# Replacements in a nanobody against a YdhG-like protein

The target is a YdhG-like domain-containing protein from Nocardioidaceae: MSDPVMDYLAGVEPAKRALIEHYYDLVLELFPEAVPGTKYAMACYTLRGKGLVSVMATKAGLSVIPFSGSLNAQVAGDFEVSEGGGSLYCTVERPLPDEAFAELVRLRAAQIG

The starting nanobody, numbered sequentially along the chain: QVQLVESGGGLVQAGGSLRLSCAASGFTFSSKNMGWYRQAPGKQRELVAAISSEIPNIYADFVKGRFTISRGNAKNTVYLQMNSLSVEDTAVYYCATIRDLFGSGFEPDYWGQGTQVTVSS

A model of the two together, with the target as the first chain:
Amino acid sequence: MSDPVMDYLAGVEPAKRALIEHYYDLVLELFPEAVPGTKYAMACYTLRGKGLVSVMATKAGLSVIPFSGSLNAQVAGDFEVSEGGGSLYCTVERPLPDEAFAELVRLRAAQIG
Amino acid sequence: QVQLVESGGGLVQAGGSLRLSCAASGFTFSSKNMGWYRQAPGKQRELVAAISSEIPNIYADFVKGRFTISRGNAKNTVYLQMNSLSVEDTAVYYCATIRDLFGSGFEPDYWGQGTQVTVSS
Repeated sequence: MSDPVMDYLAGVEPAKRALIEHYYDLVLELFPEAVPGTKYAMACYTLRGKGLVSVMATKAGLSVIPFSGSLNAQVAGDFEVSEGGGSLYCTVERPLPDEAFAELVRLRAAQIG
Repeated sequence: QVQLVESGGGLVQAGGSLRLSCAASGFTFSSKNMGWYRQAPGKQRELVAAISSEIPNIYADFVKGRFTISRGNAKNTVYLQMNSLSVEDTAVYYCATIRDLFGSGFEPDYWGQGTQVTVSS
């Protein structure tokens, strides 16, 4: 069975791919039991069968999606968050700090239980 | 005023295909998240697929590669190509605008009136 995160990343431009890989390395450092998979046909990491986090390339940069509307605002500082809170936007030139990303993943993992 | 008008539903045999269309007006189409939902008898309305200007298209897990959402911005129209239909796909299909794809559980802002899809065995 192929790895859907690796499959997605193969089509992502190199600079964005490298940043997404970095964030997913952080996910695995925090939660070694996290598994690459899909939710809503979107590549993501899962924890105990639930979507933990997806980081997606956009035309403008990256979108960070923790599968919850209540979490991005807690870590975003002045980074832009979608109206309902489901997406946090950053770029290769101004990435979300590792500490903020790690906190986001911990918050989502706590919701999962 | 937002209007969403679905068409293309009907009766089809299992294994067949249908293409649904949704004509949209009253808003800036190219920047909106759009989706298709369905409601089968006795079940809650559920997301089928969503399309965004920023991220790849989203599909419910039950779609399993059988359906494709697309948009024609010049025609302000959203499409759902449905292939390999089975009786479990029988439902009223609704076009909708979606405020935030992940923030509110895919809750739509506006709905169309729906189009019936009936799949016979």

Every structure here is computed, and every effect on binding is judged from a modelled interface rather than measured.

1. Is P56E predicted to be neutral for binding? No, it is predicted to be detrimental relative to the parent, the best design so far and here the starting one. The binder's P56, in CDR2, rests against target M56, whereas the glutamate variant cannot be placed reliably. A charged side chain may be a poorer partner for methionine, or the loop may miss proline's rigidity. P56 stays.

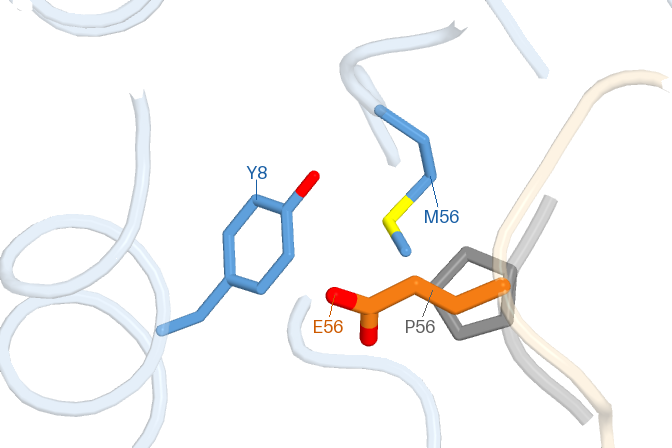
P56E is shown near target Y8 and M56, with the old side chain gray, the new one orange and target residues blue. In every panel, a dashed line is a polar contact in that particular model; the description keeps to bonds found in a majority of the models.

2. Is the G103D variant expected to bind more tightly than the parent? No, less tightly. The binder's G103, in CDR3, just grazes target G69, G84 and G86, and with aspartate the modelled complex becomes uncertain. These glycine-rich loops probably leave little room for a side chain, so the parent stands.

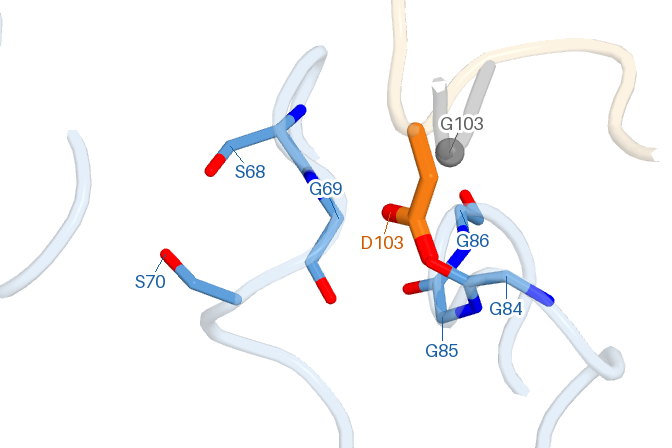
G103D is laid onto the parent's pose beside target G69, G84 and G86.

3. How does P56W with D100T compare with the parent in predicted binding? It probably underperforms by a wide margin, with no dependable pose. In the parent, P56 meets target M56, while D100 in CDR3 hydrogen-bonds to target S82 and the backbone of G84, G85 and G86. Threonine is unlikely to reproduce that network, but the bulky tryptophan may share the blame. Neither is kept.

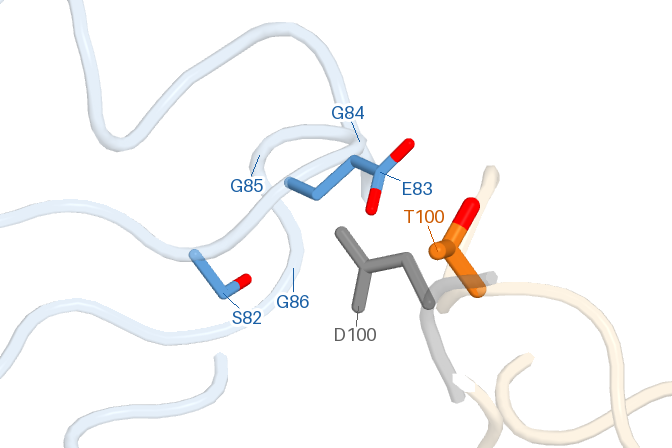
D100T is shown with target residues S82 through G86.

4. Relative to the parent, is G103D with F106V predicted to make a tighter or a looser binder? Looser, as G103D does alone. The binder's F106, in CDR3, lies against target Y40, which the shorter valine might not reach. The variant has no trustworthy placement, and valine's own effect cannot be separated from that of aspartate. Both are dropped.

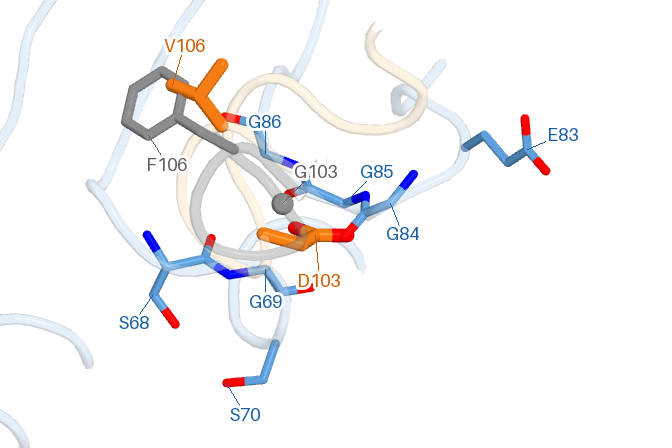
G103D and F106V are laid onto the parent's pose near target S68 to S70 and E83 to G86.

5. Is F106R a neutral replacement as far as modelled binding goes? No, it is strongly beneficial, and this design becomes the parent. Phenylalanine's packing against target Y40 gives way to a hydrogen bond from arginine to the same residue. The binder's S104 also gains a backbone hydrogen bond with target G84, although binder F102 loses touch with target F67. A flexible polar side chain may let CDR3 settle better against the target's loop.

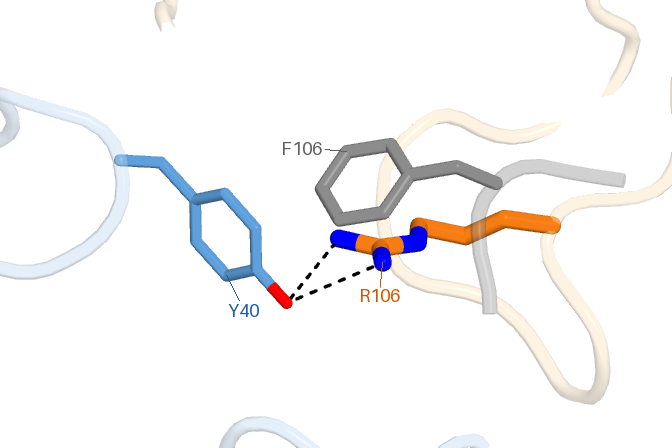
F106R is shown beside target Y40.

6. Does the variant with P56R and R106T bind more tightly than the parent in the prediction? No, about as tightly, so the parent stays. Binder R56 keeps the contact with target M56 and reaches Y8, while binder T106 lies against target E83 instead of bonding to Y40. Elsewhere, binder I58 and F102 gain packing, and binder R99 loses its contact with target E83. Gains and losses may cancel, or each replacement may matter little.

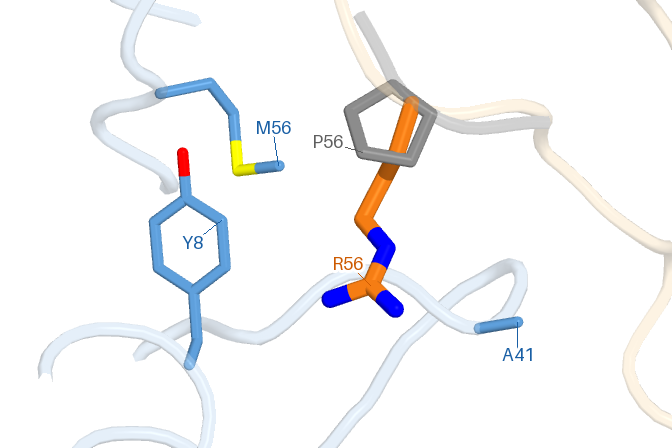
P56R is shown with target Y8, A41 and M56.

7. How does G103S affect computed binding compared with the parent? It probably underperforms badly, and glycine is retained. The binder's G103 brushes target G69 and G84 to G86, and the serine variant finds no convincing fit. Since both aspartate and the small, uncharged serine do harm, the position probably needs glycine's minimal size or its unusual backbone freedom.

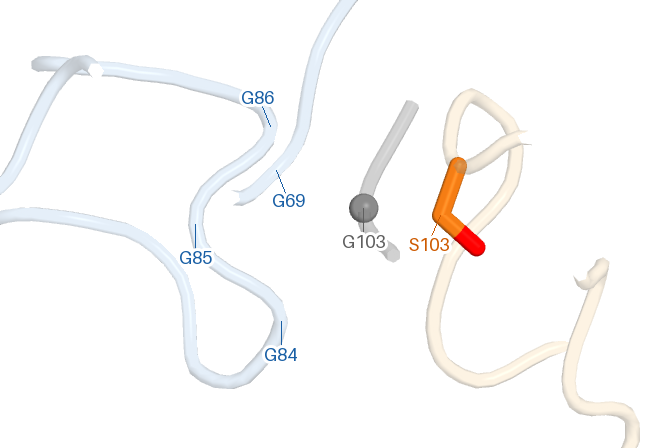
G103S is laid onto the parent's pose beside target G69, G84, G85 and G86.

8. Is the F102Y variant predicted to be a tighter or a looser binder than the parent? Much looser, and it is set aside. The binder's F102, in CDR3, nestles against target M42, I65 and G86, but with tyrosine the pose is unreliable. The only addition is a hydroxyl, which may be crowded or lack a bonding partner in this largely nonpolar spot.

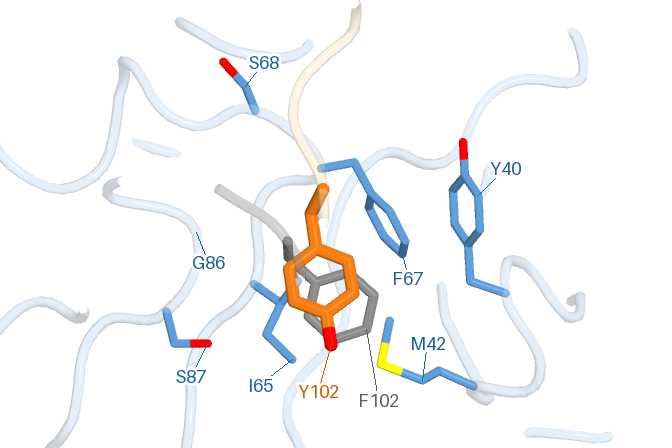
F102Y is shown among target residues including Y40, M42, I65 and F67.

9. Are I55Q and F102I together expected to be neutral for binding? No, they are predicted to be very detrimental, and neither is kept. In the parent, I55 in CDR2 touches target M56, and F102 sits against target M42, I65 and G86. The variant cannot be positioned with confidence. Glutamine may be too polar, or isoleucine a poor substitute for a flat ring, but neither is tested alone.

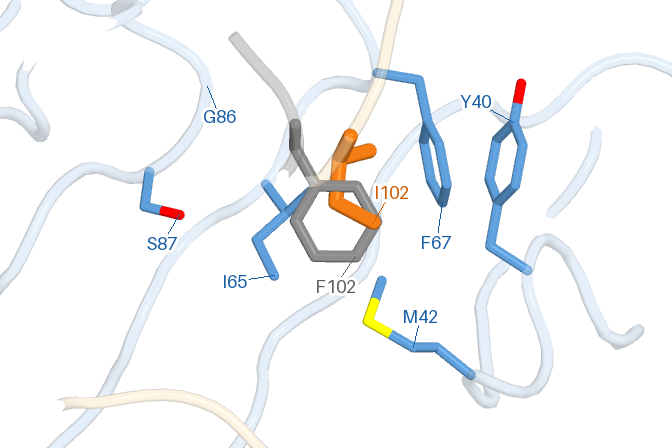
F102I is shown among target residues including M42, I65, F67 and G86.

10. Is the S104D variant modelled as binding more tightly than the parent? No, far less tightly, so serine stays. The binder's S104, in CDR3, pairs its backbone with that of target G84. Aspartate could in principle make the same bond, yet the variant has no settled pose. Its larger, charged side chain may fit poorly between the nearby target loops.

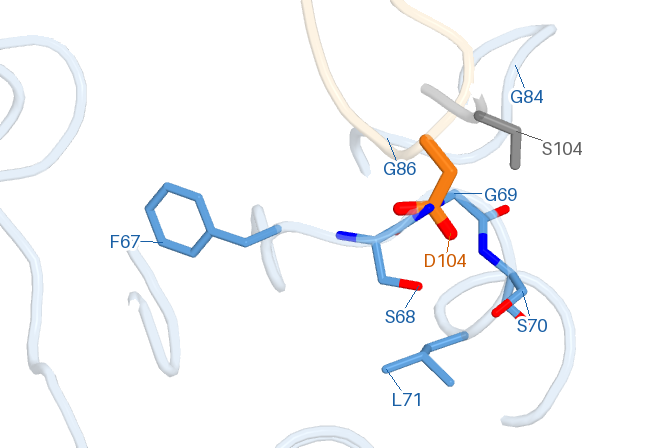
S104D is laid onto the parent's pose near target F67 to L71, G84 and G86.

11. How does S53T fare against the parent in predicted binding? It probably outperforms it, and this design becomes the new parent. Neither serine nor threonine at this CDR2 position makes a lasting contact with the target, so the contacts do not explain the gain. Threonine's branched side chain might help steady the binder's own loop.

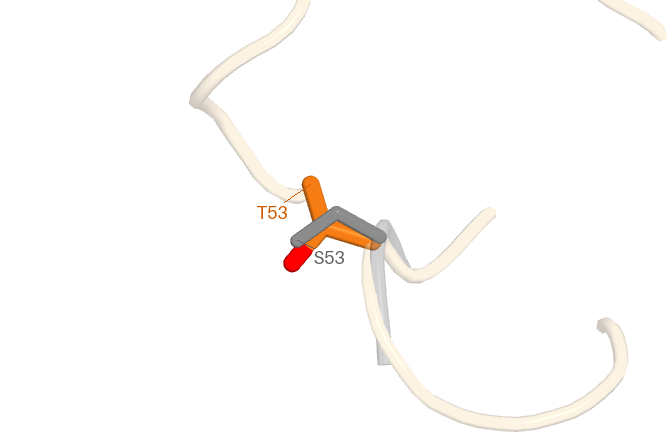
S53T is shown with no target residue close enough to be drawn.

12. Relative to the parent, is the D100K variant expected to bind more tightly or more loosely? Far more loosely, and it is discarded. The binder's D100 bonds to target S82 and the backbone of G84 to G86, while lysine leaves the docking uncertain. A carboxylate can accept hydrogen bonds from a hydroxyl and backbone amides, a role that the long, positive lysine presumably cannot fill.

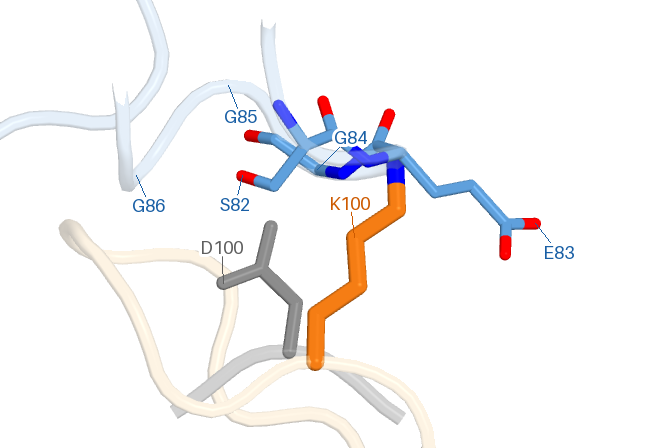
D100K is laid onto the parent's pose beside target S82 through G86.

13. Is D100E neutral for computed binding? No, it is severely detrimental, and D100 remains. Glutamate keeps the charge, yet no reliable complex emerges to preserve the bonds to the target's S82 to G86 loop. Together with the lysine result, this suggests that the loop needs a carboxylate at just the reach of aspartate.

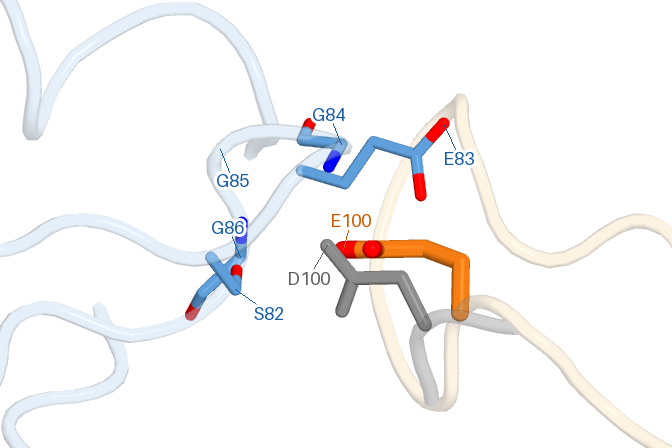
D100E is laid onto the parent's pose beside target S82 through G86.

14. Is the Y59D variant predicted to hold the target more tightly than the parent does? No, much less tightly, so tyrosine is kept. The binder's Y59, in CDR2, makes a backbone hydrogen bond with target Y40 and leans on A41. The aspartate variant has no clear placement, perhaps because the ring's packing helps hold the two backbones together.

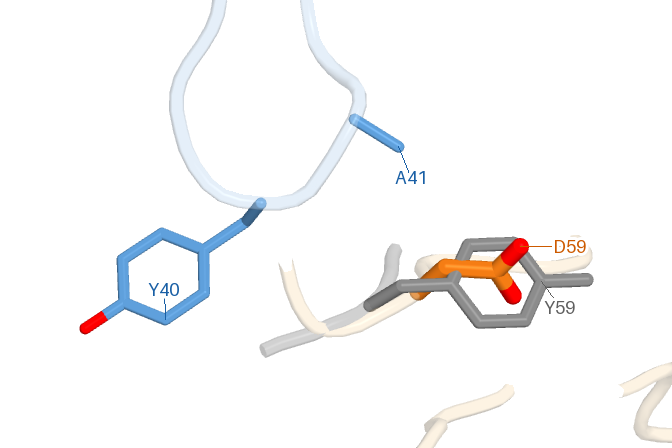
Y59D is shown with target Y40 and A41.

15. How does I58M compare with the parent in modelled binding? It probably underperforms greatly, and it is not carried forward. Both residues at this CDR2 position contact target Y40, and binder F102 even gains a contact with target F67, so the contacts do not account for the loss. The stiffer, branched isoleucine may support the local shape better than flexible methionine.

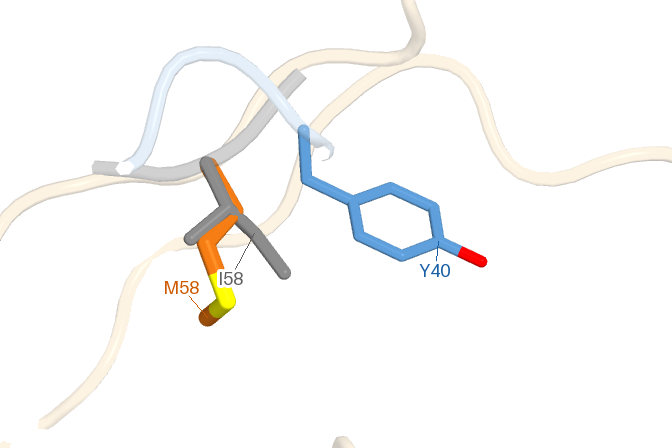
I58M is shown beside target Y40.

16. Is the variant with F29V and E107S a tighter or a looser predicted binder than the parent? Tighter, and both replacements are kept. Neither binder position, 29 in CDR1 or 107 in CDR3, touches the target steadily before or after, and binder R99 loses its packing against target E83. The contacts leave the improvement unexplained, and neither replacement can be credited alone.

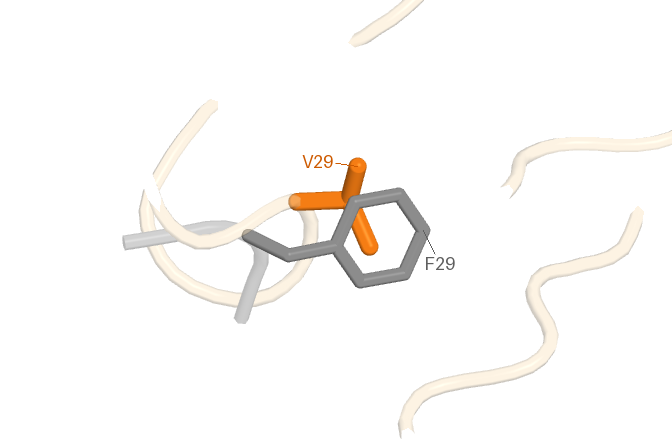
F29V is shown with no target residue near enough to be drawn.

The best design overall carries F29V, S53T, F106R and E107S, has a confidently modelled interface, and is predicted to bind far better than the start: QVQLVESGGGLVQAGGSLRLSCAASGFTVSSKNMGWYRQAPGKQRELVAAISTEIPNIYADFVKGRFTISRGNAKNTVYLQMNSLSVEDTAVYYCATIRDLFGSGRSPDYWGQGTQVTVSS

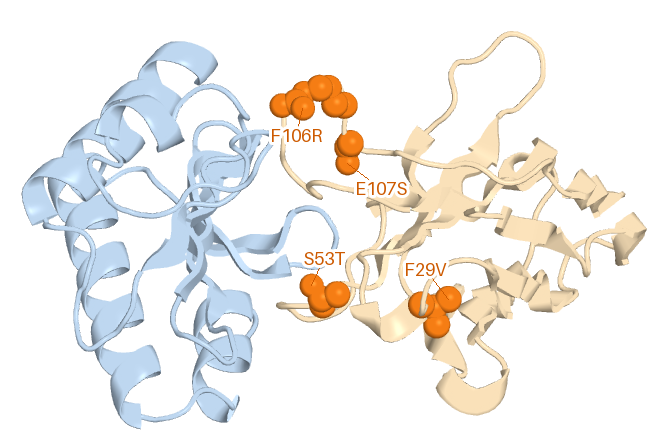
The final complex is shown with the target pale blue, the binder pale orange and the side chains that differ from the start as orange spheres.

The predictions favor a binder whose CDR3 fits closely against the target's S82 to G86 loop. That means aspartate at 100 for its hydrogen bonds, glycine at 103 where the chains approach, and serine at 104 for the backbone pairing with target G84. Phenylalanine at 102 covers target Y40, M42 and I65. Arginine is much preferred to phenylalanine at 106, and in the final model both it and binder R99 form salt bridges with target E83.

In and around CDR2, the favored design sets I55 and P56 against target M56 and bonds E54 to target Y89. Binder I58 and Y59 hold target Y40 and A41, supported by framework residues L47 and D61. Away from the contacts, the predictions also favor T53 and the pairing of V29 with S107.

They argue against adding a side chain at binder position 103, lengthening D100 or reversing its charge, giving F102 a hydroxyl, putting methionine at 58, or placing an acid at 56, 59 or 104. At this interface, even chemically conservative replacements can carry a large predicted cost.